# Nanobody replacements against ThiS

The target was the thiamine biosynthesis protein ThiS from Thermodesulfobacteriota.

Target sequence: MVIVNFRLSEIGRVVISLNDPEKWETLVQRCAARSAIELGTILAVRRGRLLQGDDLVADGDEIEVFPALSGG

Starting nanobody, numbered sequentially along the chain: EVQLVESGGGTVQPGGSLRLSCEVSGTIFINQNNGWDRQAPGKQRELVATIYSNGRTIYADSVKGRFAISRDKDKNTVYLEMNNLKPEDTAVYYCDVFAYDVQRGHWTLSWGQGTQVTVSS

Predicted structure:
Amino acid sequence: MVIVNFRLSEIGRVVISLNDPEKWETLVQRCAARSAIELGTILAVRRGRLLQGDDLVADGDEIEVFPALSGG
Amino acid sequence: EVQLVESGGGTVQPGGSLRLSCEVSGTIFINQNNGWDRQAPGKQRELVATIYSNGRTIYADSVKGRFAISRDKDKNTVYLEMNNLKPEDTAVYYCDVFAYDVQRGHWTLSWGQGTQVTVSS
């Protein structure tokens, strides 16, 4: 499973059961669509490194998501 | 442990109809939101329809007016009625659940293995 922590957001922690690896941008869009919460611009961090939209997310990943406040 | 099982897929001619079913089992959630997405060969996964816990529905533009999502809470089953099917609707259709687990204090997102829909002329 994948853990996504939406920091400074009312969504909070989401636990995701992936069958196969999936692009981060697709996964985050599915979370937003199903929650009905608009995320705005975000930054995602995995193991201390920025996560790009086309990076694959797989079972065992833990991702920290922050709002990109200064970038609007 | 959450399980989602899709059924109802098959092959139909253009203009035909299918009704997909998705049975959700293994645990009980609150504030359950359900949805369908699809993936055609060589294409990105596409959101098709969402039904929220309050009954509100949202559809992708490509399926508005042709598809209808519904839910039977007694059977914990989600449906996708697909009408006026087109070859472009050919894909594997996945159902999902986004629901709050009160005991653990987090949301859960899970989906099934998918069911094939083929629209051939």
């Amino acid at each position: 499973m994948v853990i996504v922590n939406f920091r400074l957001s009312e969504i909070g922690r989401v636990v995701i059961s992936l069958n196969d690896p999936e692009k981060w941008e697709t996964l985050v869009q599915r979370c937003a669509a199903r929650s009905a919460i608009e995320l705005g611009t975000i930054l995602a961090v995995r193991r201390g490194r920025l996560l790009q939209g086309d990076d694959l997310v797989a079972d065992g990943d833990e991702i920290e998501v922050f709002p990109a406040l200064s970038g609007g | 442990e959450v399980q989602l099982v899709e059924s109802g897929g098959g092959t139909v001619q253009p203009g035909g109809s299918l009704r997909l079913s998705c049975e959700v089992s293994g645990t009980i959630f609150i504030n359950q939101n359900n949805g369908w997405d699809r993936q055609a060969p060589g294409k990105q996964r596409e959101l098709v329809a969402t039904i929220y816990s309050n009954g509100r529905t949202i559809y992708a533009d490509s399926v508005k007016g042709r598809f209808a999502i519904s839910r039977d809470k007694d059977k914990n089953t989600v449906y996708l009625e697909m009408n006026n099917l087109k070859p472009e609707d050919t894909a594997v259709y996945y159902c999902d659940v986004f629901a709050y687990d009160v005991q653990r204090g987090h949301w859960t997102l899970s989906w099934g293995q998918g069911t094939q829909v083929t629209v051939s002329s």

All structures and outcomes here come from computational predictions of the binding interface, and none was measured.

## G35M/Y52L

G35M/Y52L was computed to be strongly unfavorable, and the starting design remained the current lead. Binder G35 in CDR1 had only grazed target R34, while binder Y52 in CDR2 had hydrogen-bonded to the backbone of target A33 and packed against target A36. Leucine cannot make that bond, and methionine may have crowded R34, but the candidate had no reliable pose in which to check either idea.

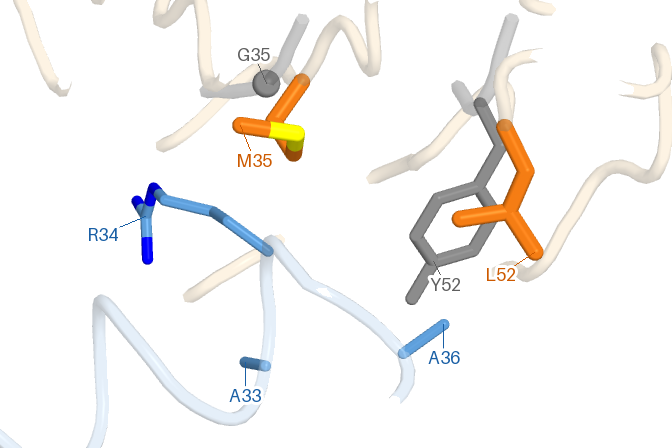
G35M/Y52L near target A33, R34 and A36, with old side chains gray, new ones orange and target residues blue. The close-ups each come from a single predicted structure, whose polar contacts are dashed; the discussion ignores those that don't recur across predictions.

## Y52R

Y52R was computed to be neutral, leaving the current lead in place. Arginine gave up the tyrosine's contacts and hydrogen-bonded to the backbone of target S35. Binder D37 gained packing against target R30, while binder N33 and W36 lost their hydrogen bonds to target R34. These gains and losses may have roughly cancelled.

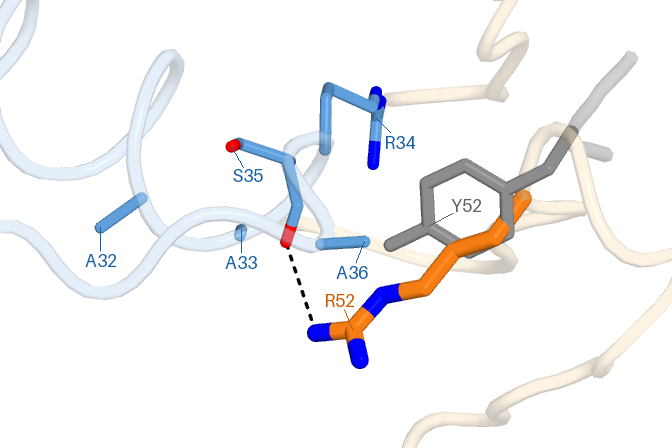
Y52R beside target A33, R34, S35 and A36.

## F98E/S110Y

The CDR3 pair F98E/S110Y was computed to be highly unfavorable and was dropped. Binder F98 had packed against target V14, R34 and S35, whereas binder S110 had only brushed target S17. Putting a charge in place of a packed aromatic ring was a plausible cause, though no dependable pose emerged and tyrosine could also have contributed.

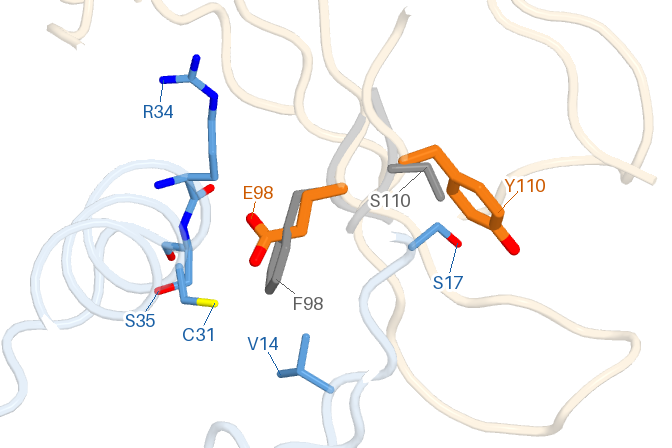
F98E/S110Y laid onto the earlier pose, with target V14, S17, C31, R34 and S35.

## H106W/W107H

H106W/W107H was computed to be favorable and became the current lead. At binder position 106 in CDR3, tryptophan packed against target R13 and V15, as histidine had. Binder H107 kept the backbone pairing with those strand residues and the packing on target V14. It also packed against target I11 and hydrogen-bonded to its backbone. That added reach suggested a role for H107, although this pair could not separate the replacements.

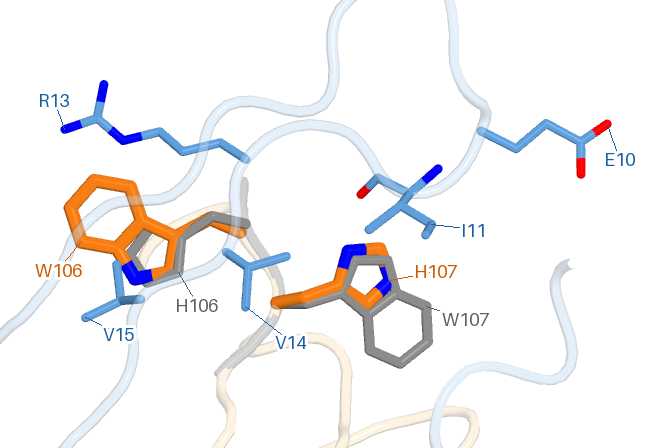
H106W/W107H along target I11, R13, V14 and V15.

## G35H/T108N

G35H/T108N was computed to be strongly unfavorable and was not kept. Binder G35 and T108 had made only glancing contact with target R34 and V15, respectively. Histidine may have needed room that glycine left free, and asparagine may have suited the CDR3 strand less well than β-branched threonine. Without a trustworthy pose, the cause stayed unresolved.

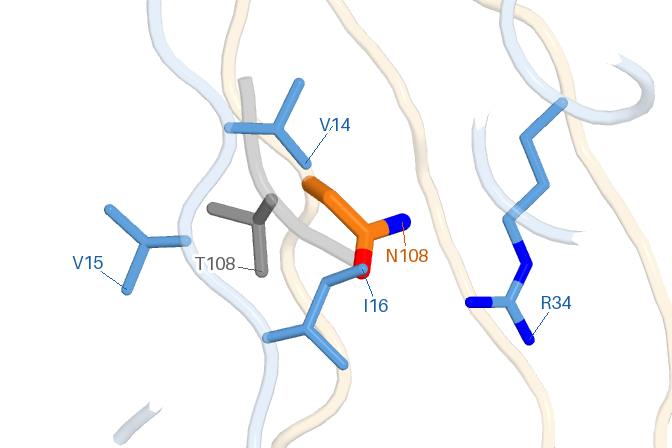
The T108N replacement near target V14, V15 and I16.

## Y52K/L109T

Y52K/L109T was computed to be very unfavorable, so the current lead stood. Binder K52 lost the tyrosine's bond to target A33 and scarcely reached target A36. In CDR3, binder T109 packed against target V14 and I16 and kept the leucine's backbone pairing with target V15, but lost that with target S17.

Binder F98 also lost contact with target C31. New contacts from binder L47, T108 and W111 to target A33, V15 and L27, respectively, apparently did not compensate.

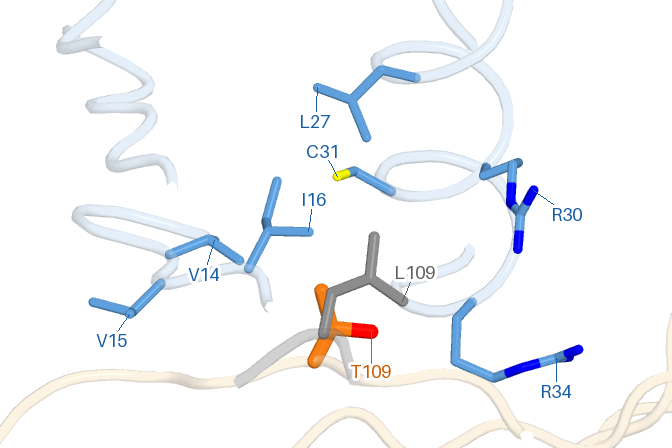
The L109T replacement among target V14, V15, I16, R30, C31 and R34.

## N34Q

N34Q was computed to be strongly unfavorable and was set aside. Binder N34 in CDR1 had no consistent contact with the target, and the slightly longer glutamine left the complex without a reliable pose. The contacts did not explain this result.

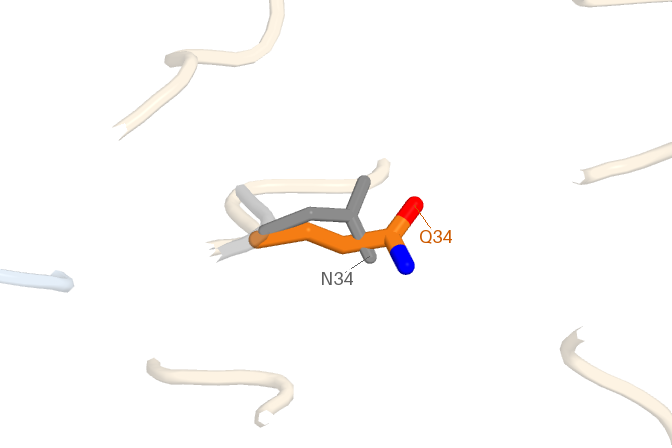
N34Q laid onto the earlier pose, with no target residue close enough to draw.

## H107Y

H107Y was computed to be unfavorable, and histidine stayed. Tyrosine retained the backbone pairing with target R13 and V15 and the packing on target V14, but lost both the hydrogen bond and the packing at target I11. Binder L47 gained contact with target A33, while binder F98 lost contact with target C31. Since neither tyrosine nor the original tryptophan engaged I11, the compact, polar histidine ring appeared to fit this spot better.

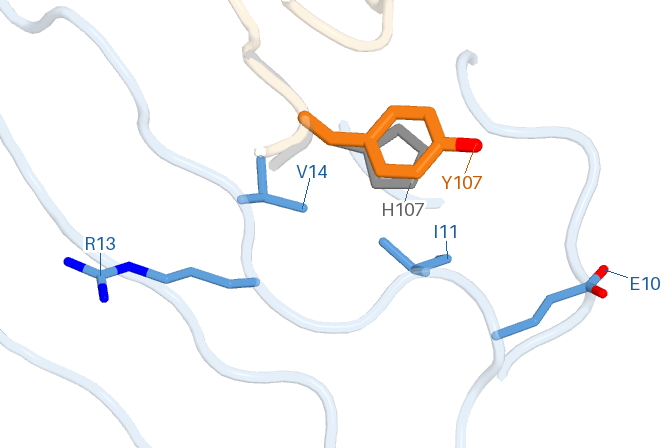
H107Y beside target E10, I11, R13 and V14.

## N33T/G35D

The CDR1 pair N33T/G35D was computed to be highly unfavorable and was discarded. Binder T33 kept the asparagine's hydrogen bond to the backbone of target R34 and added packing there. Binder D35 packed against the same arginine and formed a salt bridge with it.

However, binder T50 lost its bond to target R34, and binder F98 and W111 lost packing on target C31 and R30, respectively. The new charge pair seemed to come at the expense of the surrounding fit.

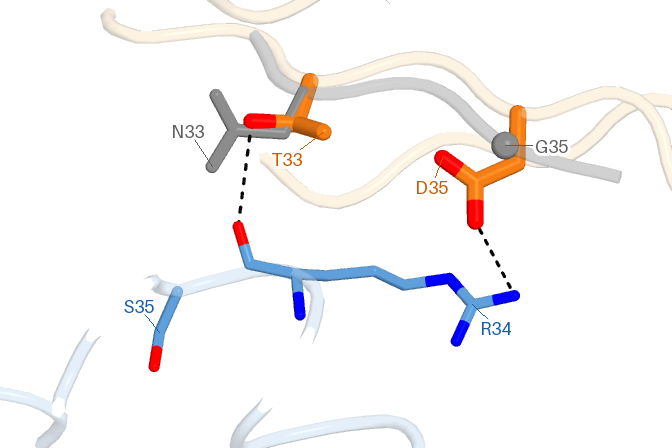
N33T/G35D next to target R34 and S35.

## L109F

L109F was computed to be favorable and was carried forward as the current lead. Phenylalanine preserved the leucine's backbone pairing with target V15 and S17 and its packing on target I16. It also reached R30, C31 and R34 on the target helix. The larger ring probably filled space between strand and helix, where the cysteine and the aliphatic stems of the arginines offered nonpolar surface.

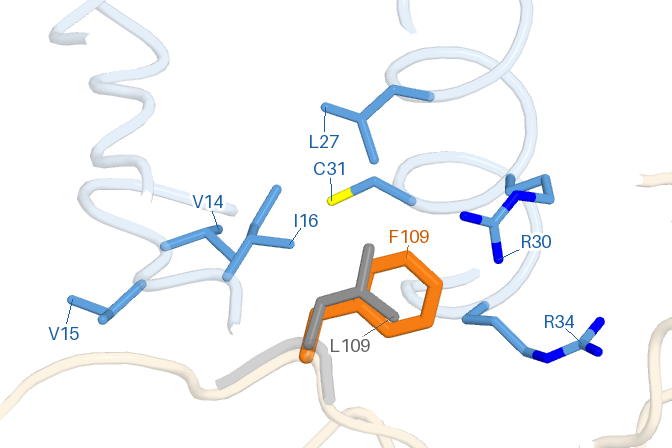
L109F among target V15, I16, R30, C31 and R34.

## N34Q with F109 present

On this background, N34Q was computed to be neutral and was not adopted. Both asparagine and glutamine only skimmed target R34, and binder D37 gained packing on target R30. Binder F109 may have made the pose more tolerant of this replacement, but the local contacts did not account for the difference from the earlier attempt.

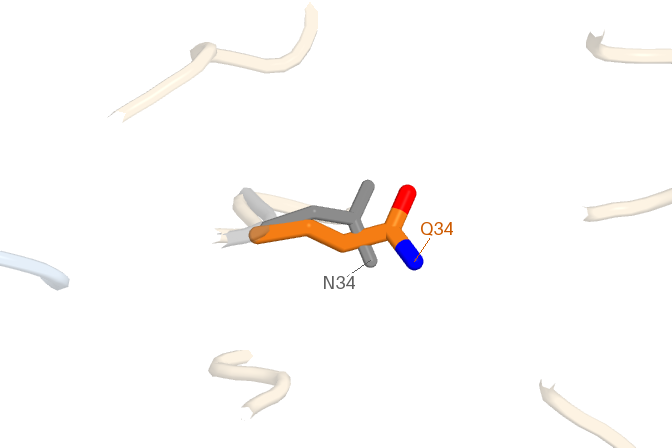
N34Q, with no target residue near enough to be shown.

## N33S/G35D

N33S/G35D was computed to be strongly unfavorable, leaving the current lead unchanged. Binder S33 hydrogen-bonded to target R34, including through its own backbone, and binder D35 again formed a salt bridge there. Meanwhile, binder W36 and T50 lost their bonds to target R34, and binder Y52 lost its bond to target A33. The shared aspartate was the natural suspect in both this candidate and N33T/G35D, though it was never tested alone.

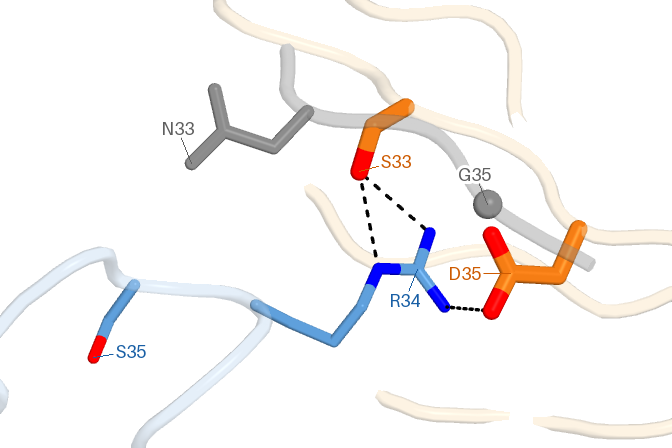
N33S/G35D beside target R34 and S35.

## T50A/F98H

T50A/F98H was computed to be very unfavorable and was rejected. Alanine removed the hydroxyl with which binder T50 in CDR2 had hydrogen-bonded to target R34. Histidine put a smaller, more polar ring where binder F98 had packed against target V14, C31, R34 and S35. Either loss could have mattered, and no credible pose was obtained.

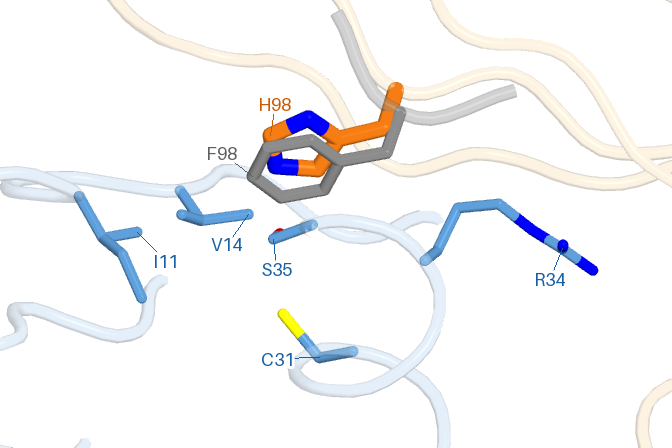
The F98H replacement near target V14, C31, R34 and S35.

## F98P

On its own, F98P was computed to be strongly unfavorable, with no dependable pose, so phenylalanine was retained. Proline removed the ring that had spanned target V14 and the helix, and it may also have distorted CDR3. Together with the glutamate and histidine candidates, this suggested that binder position 98 needed a large hydrophobic side chain.

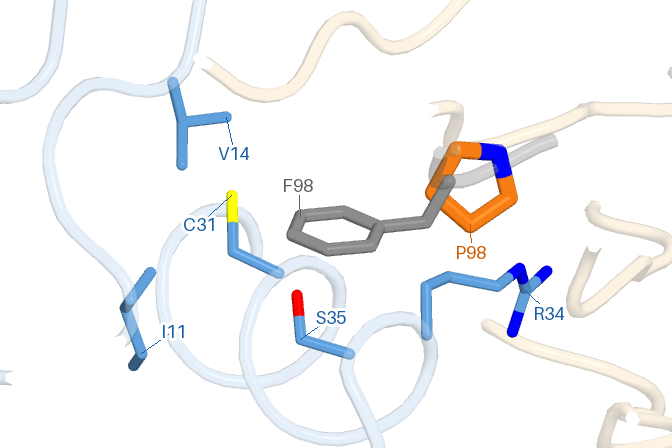
F98P with target I11, V14, C31, R34 and S35.

## R56Y

R56Y was computed to be neutral and was not taken up. Neither arginine nor tyrosine at this binder CDR2 position made lasting contact with the target, which probably explained why exchanging a charge for an aromatic ring mattered so little.

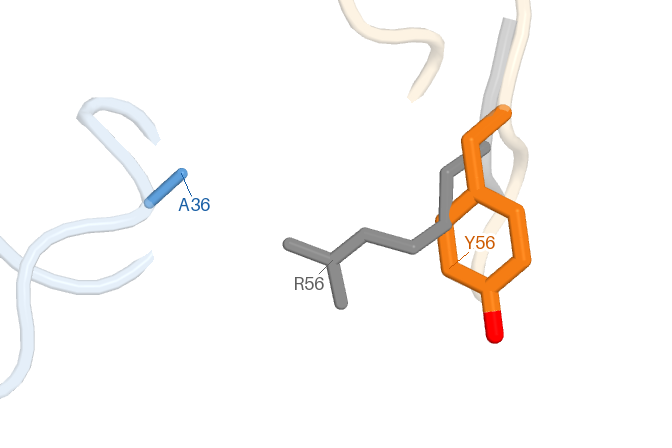
R56Y in the vicinity of target A36.

## G35Y

G35Y was computed to be highly unfavorable, and glycine stayed. Tyrosine packed against target R34, but binder N33 and W36 lost their hydrogen bonds to that residue, and binder D37 lost its salt bridge with target R30. This single replacement supported the inference from the methionine, histidine and aspartate candidates that a side chain here disturbed how the nanobody sat against the helix.

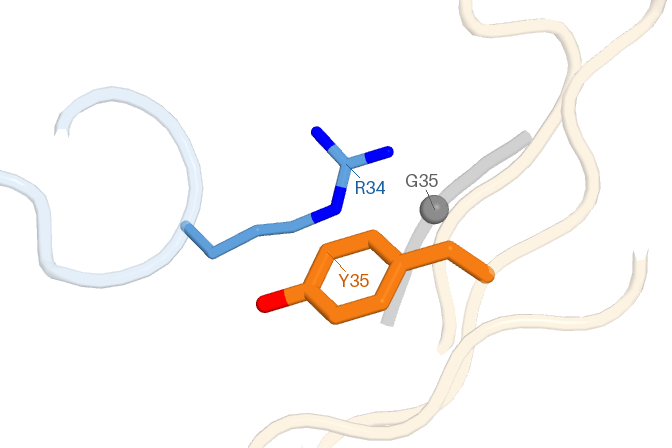
G35Y against target R34.

## S110P

S110P was computed to be strongly unfavorable and was dropped. In the current lead, binder S110 hydrogen-bonded to target S17. Proline lacks both a hydroxyl and a backbone NH, and its rigid ring could have disrupted the neighboring strand pairing. With no reliable pose, this remained an inference.

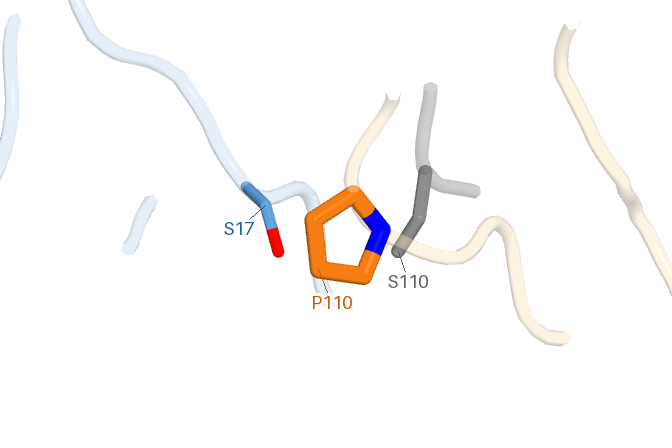
S110P laid onto the earlier pose, beside target S17.

## W106H/T108I

W106H/T108I was computed to be favorable and became the current lead. The restored binder H106 packed against target R13 and V15, just as tryptophan had. Binder I108 lightly touched target V14 as well as V15, which threonine had already grazed. Isoleucine is hydrophobic and well suited to strands, but these small contact changes did not explain the gain or show which replacement produced it.

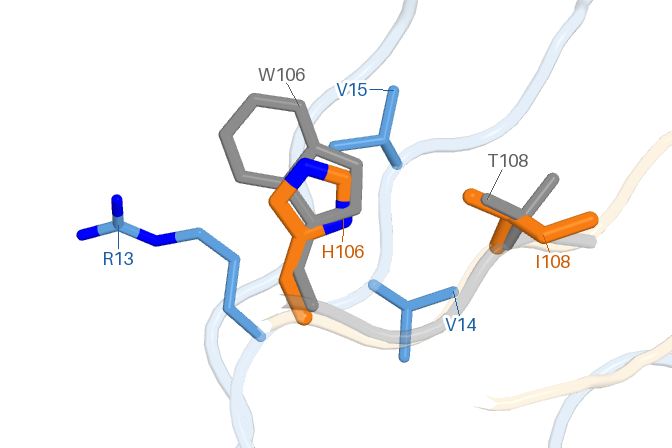
W106H/T108I along target R13, V14 and V15.

## The resulting design and what the predictions favor

The best design overall carried W107H/T108I/L109F. It was computed to be far more favorable than the starting nanobody, with a confidently predicted interface.

Final sequence: EVQLVESGGGTVQPGGSLRLSCEVSGTIFINQNNGWDRQAPGKQRELVATIYSNGRTIYADSVKGRFAISRDKDKNTVYLEMNNLKPEDTAVYYCDVFAYDVQRGHHIFSWGQGTQVTVSS

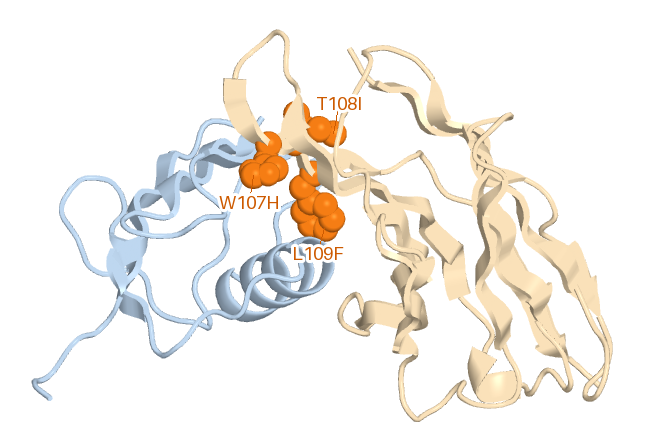
The whole final complex, with the target pale blue, the binder pale orange and side chains that differ from the start as orange spheres.

Along the target strand, the predictions favored backbone pairing from binder positions 107 and 109 to target R13, V15 and S17. Histidine suited position 107, where it also reached target I11, and phenylalanines at 98 and 109 spanned the strand and helix. Binder H106 and I108 were favored together, while binder S110 and W111 engaged the stretch from target I16 to L18.

On the helix, the modelled interface centered on target R34, held by hydrogen bonds from binder N33, W36 and T50 and a salt bridge from binder D96. Binder D37 paired with target R30, against which binder L47 and, despite its like charge, R45 packed. Binder Y52 contacted target A33 and A36, although arginine was tolerated in its place.

The predictions argued against adding a side chain at binder G35, putting smaller or polar residues at F98, or using tyrosine at 107 or proline at 110. They favored added contacts that preserved the strand pairing and the hydrogen bonds around target R34.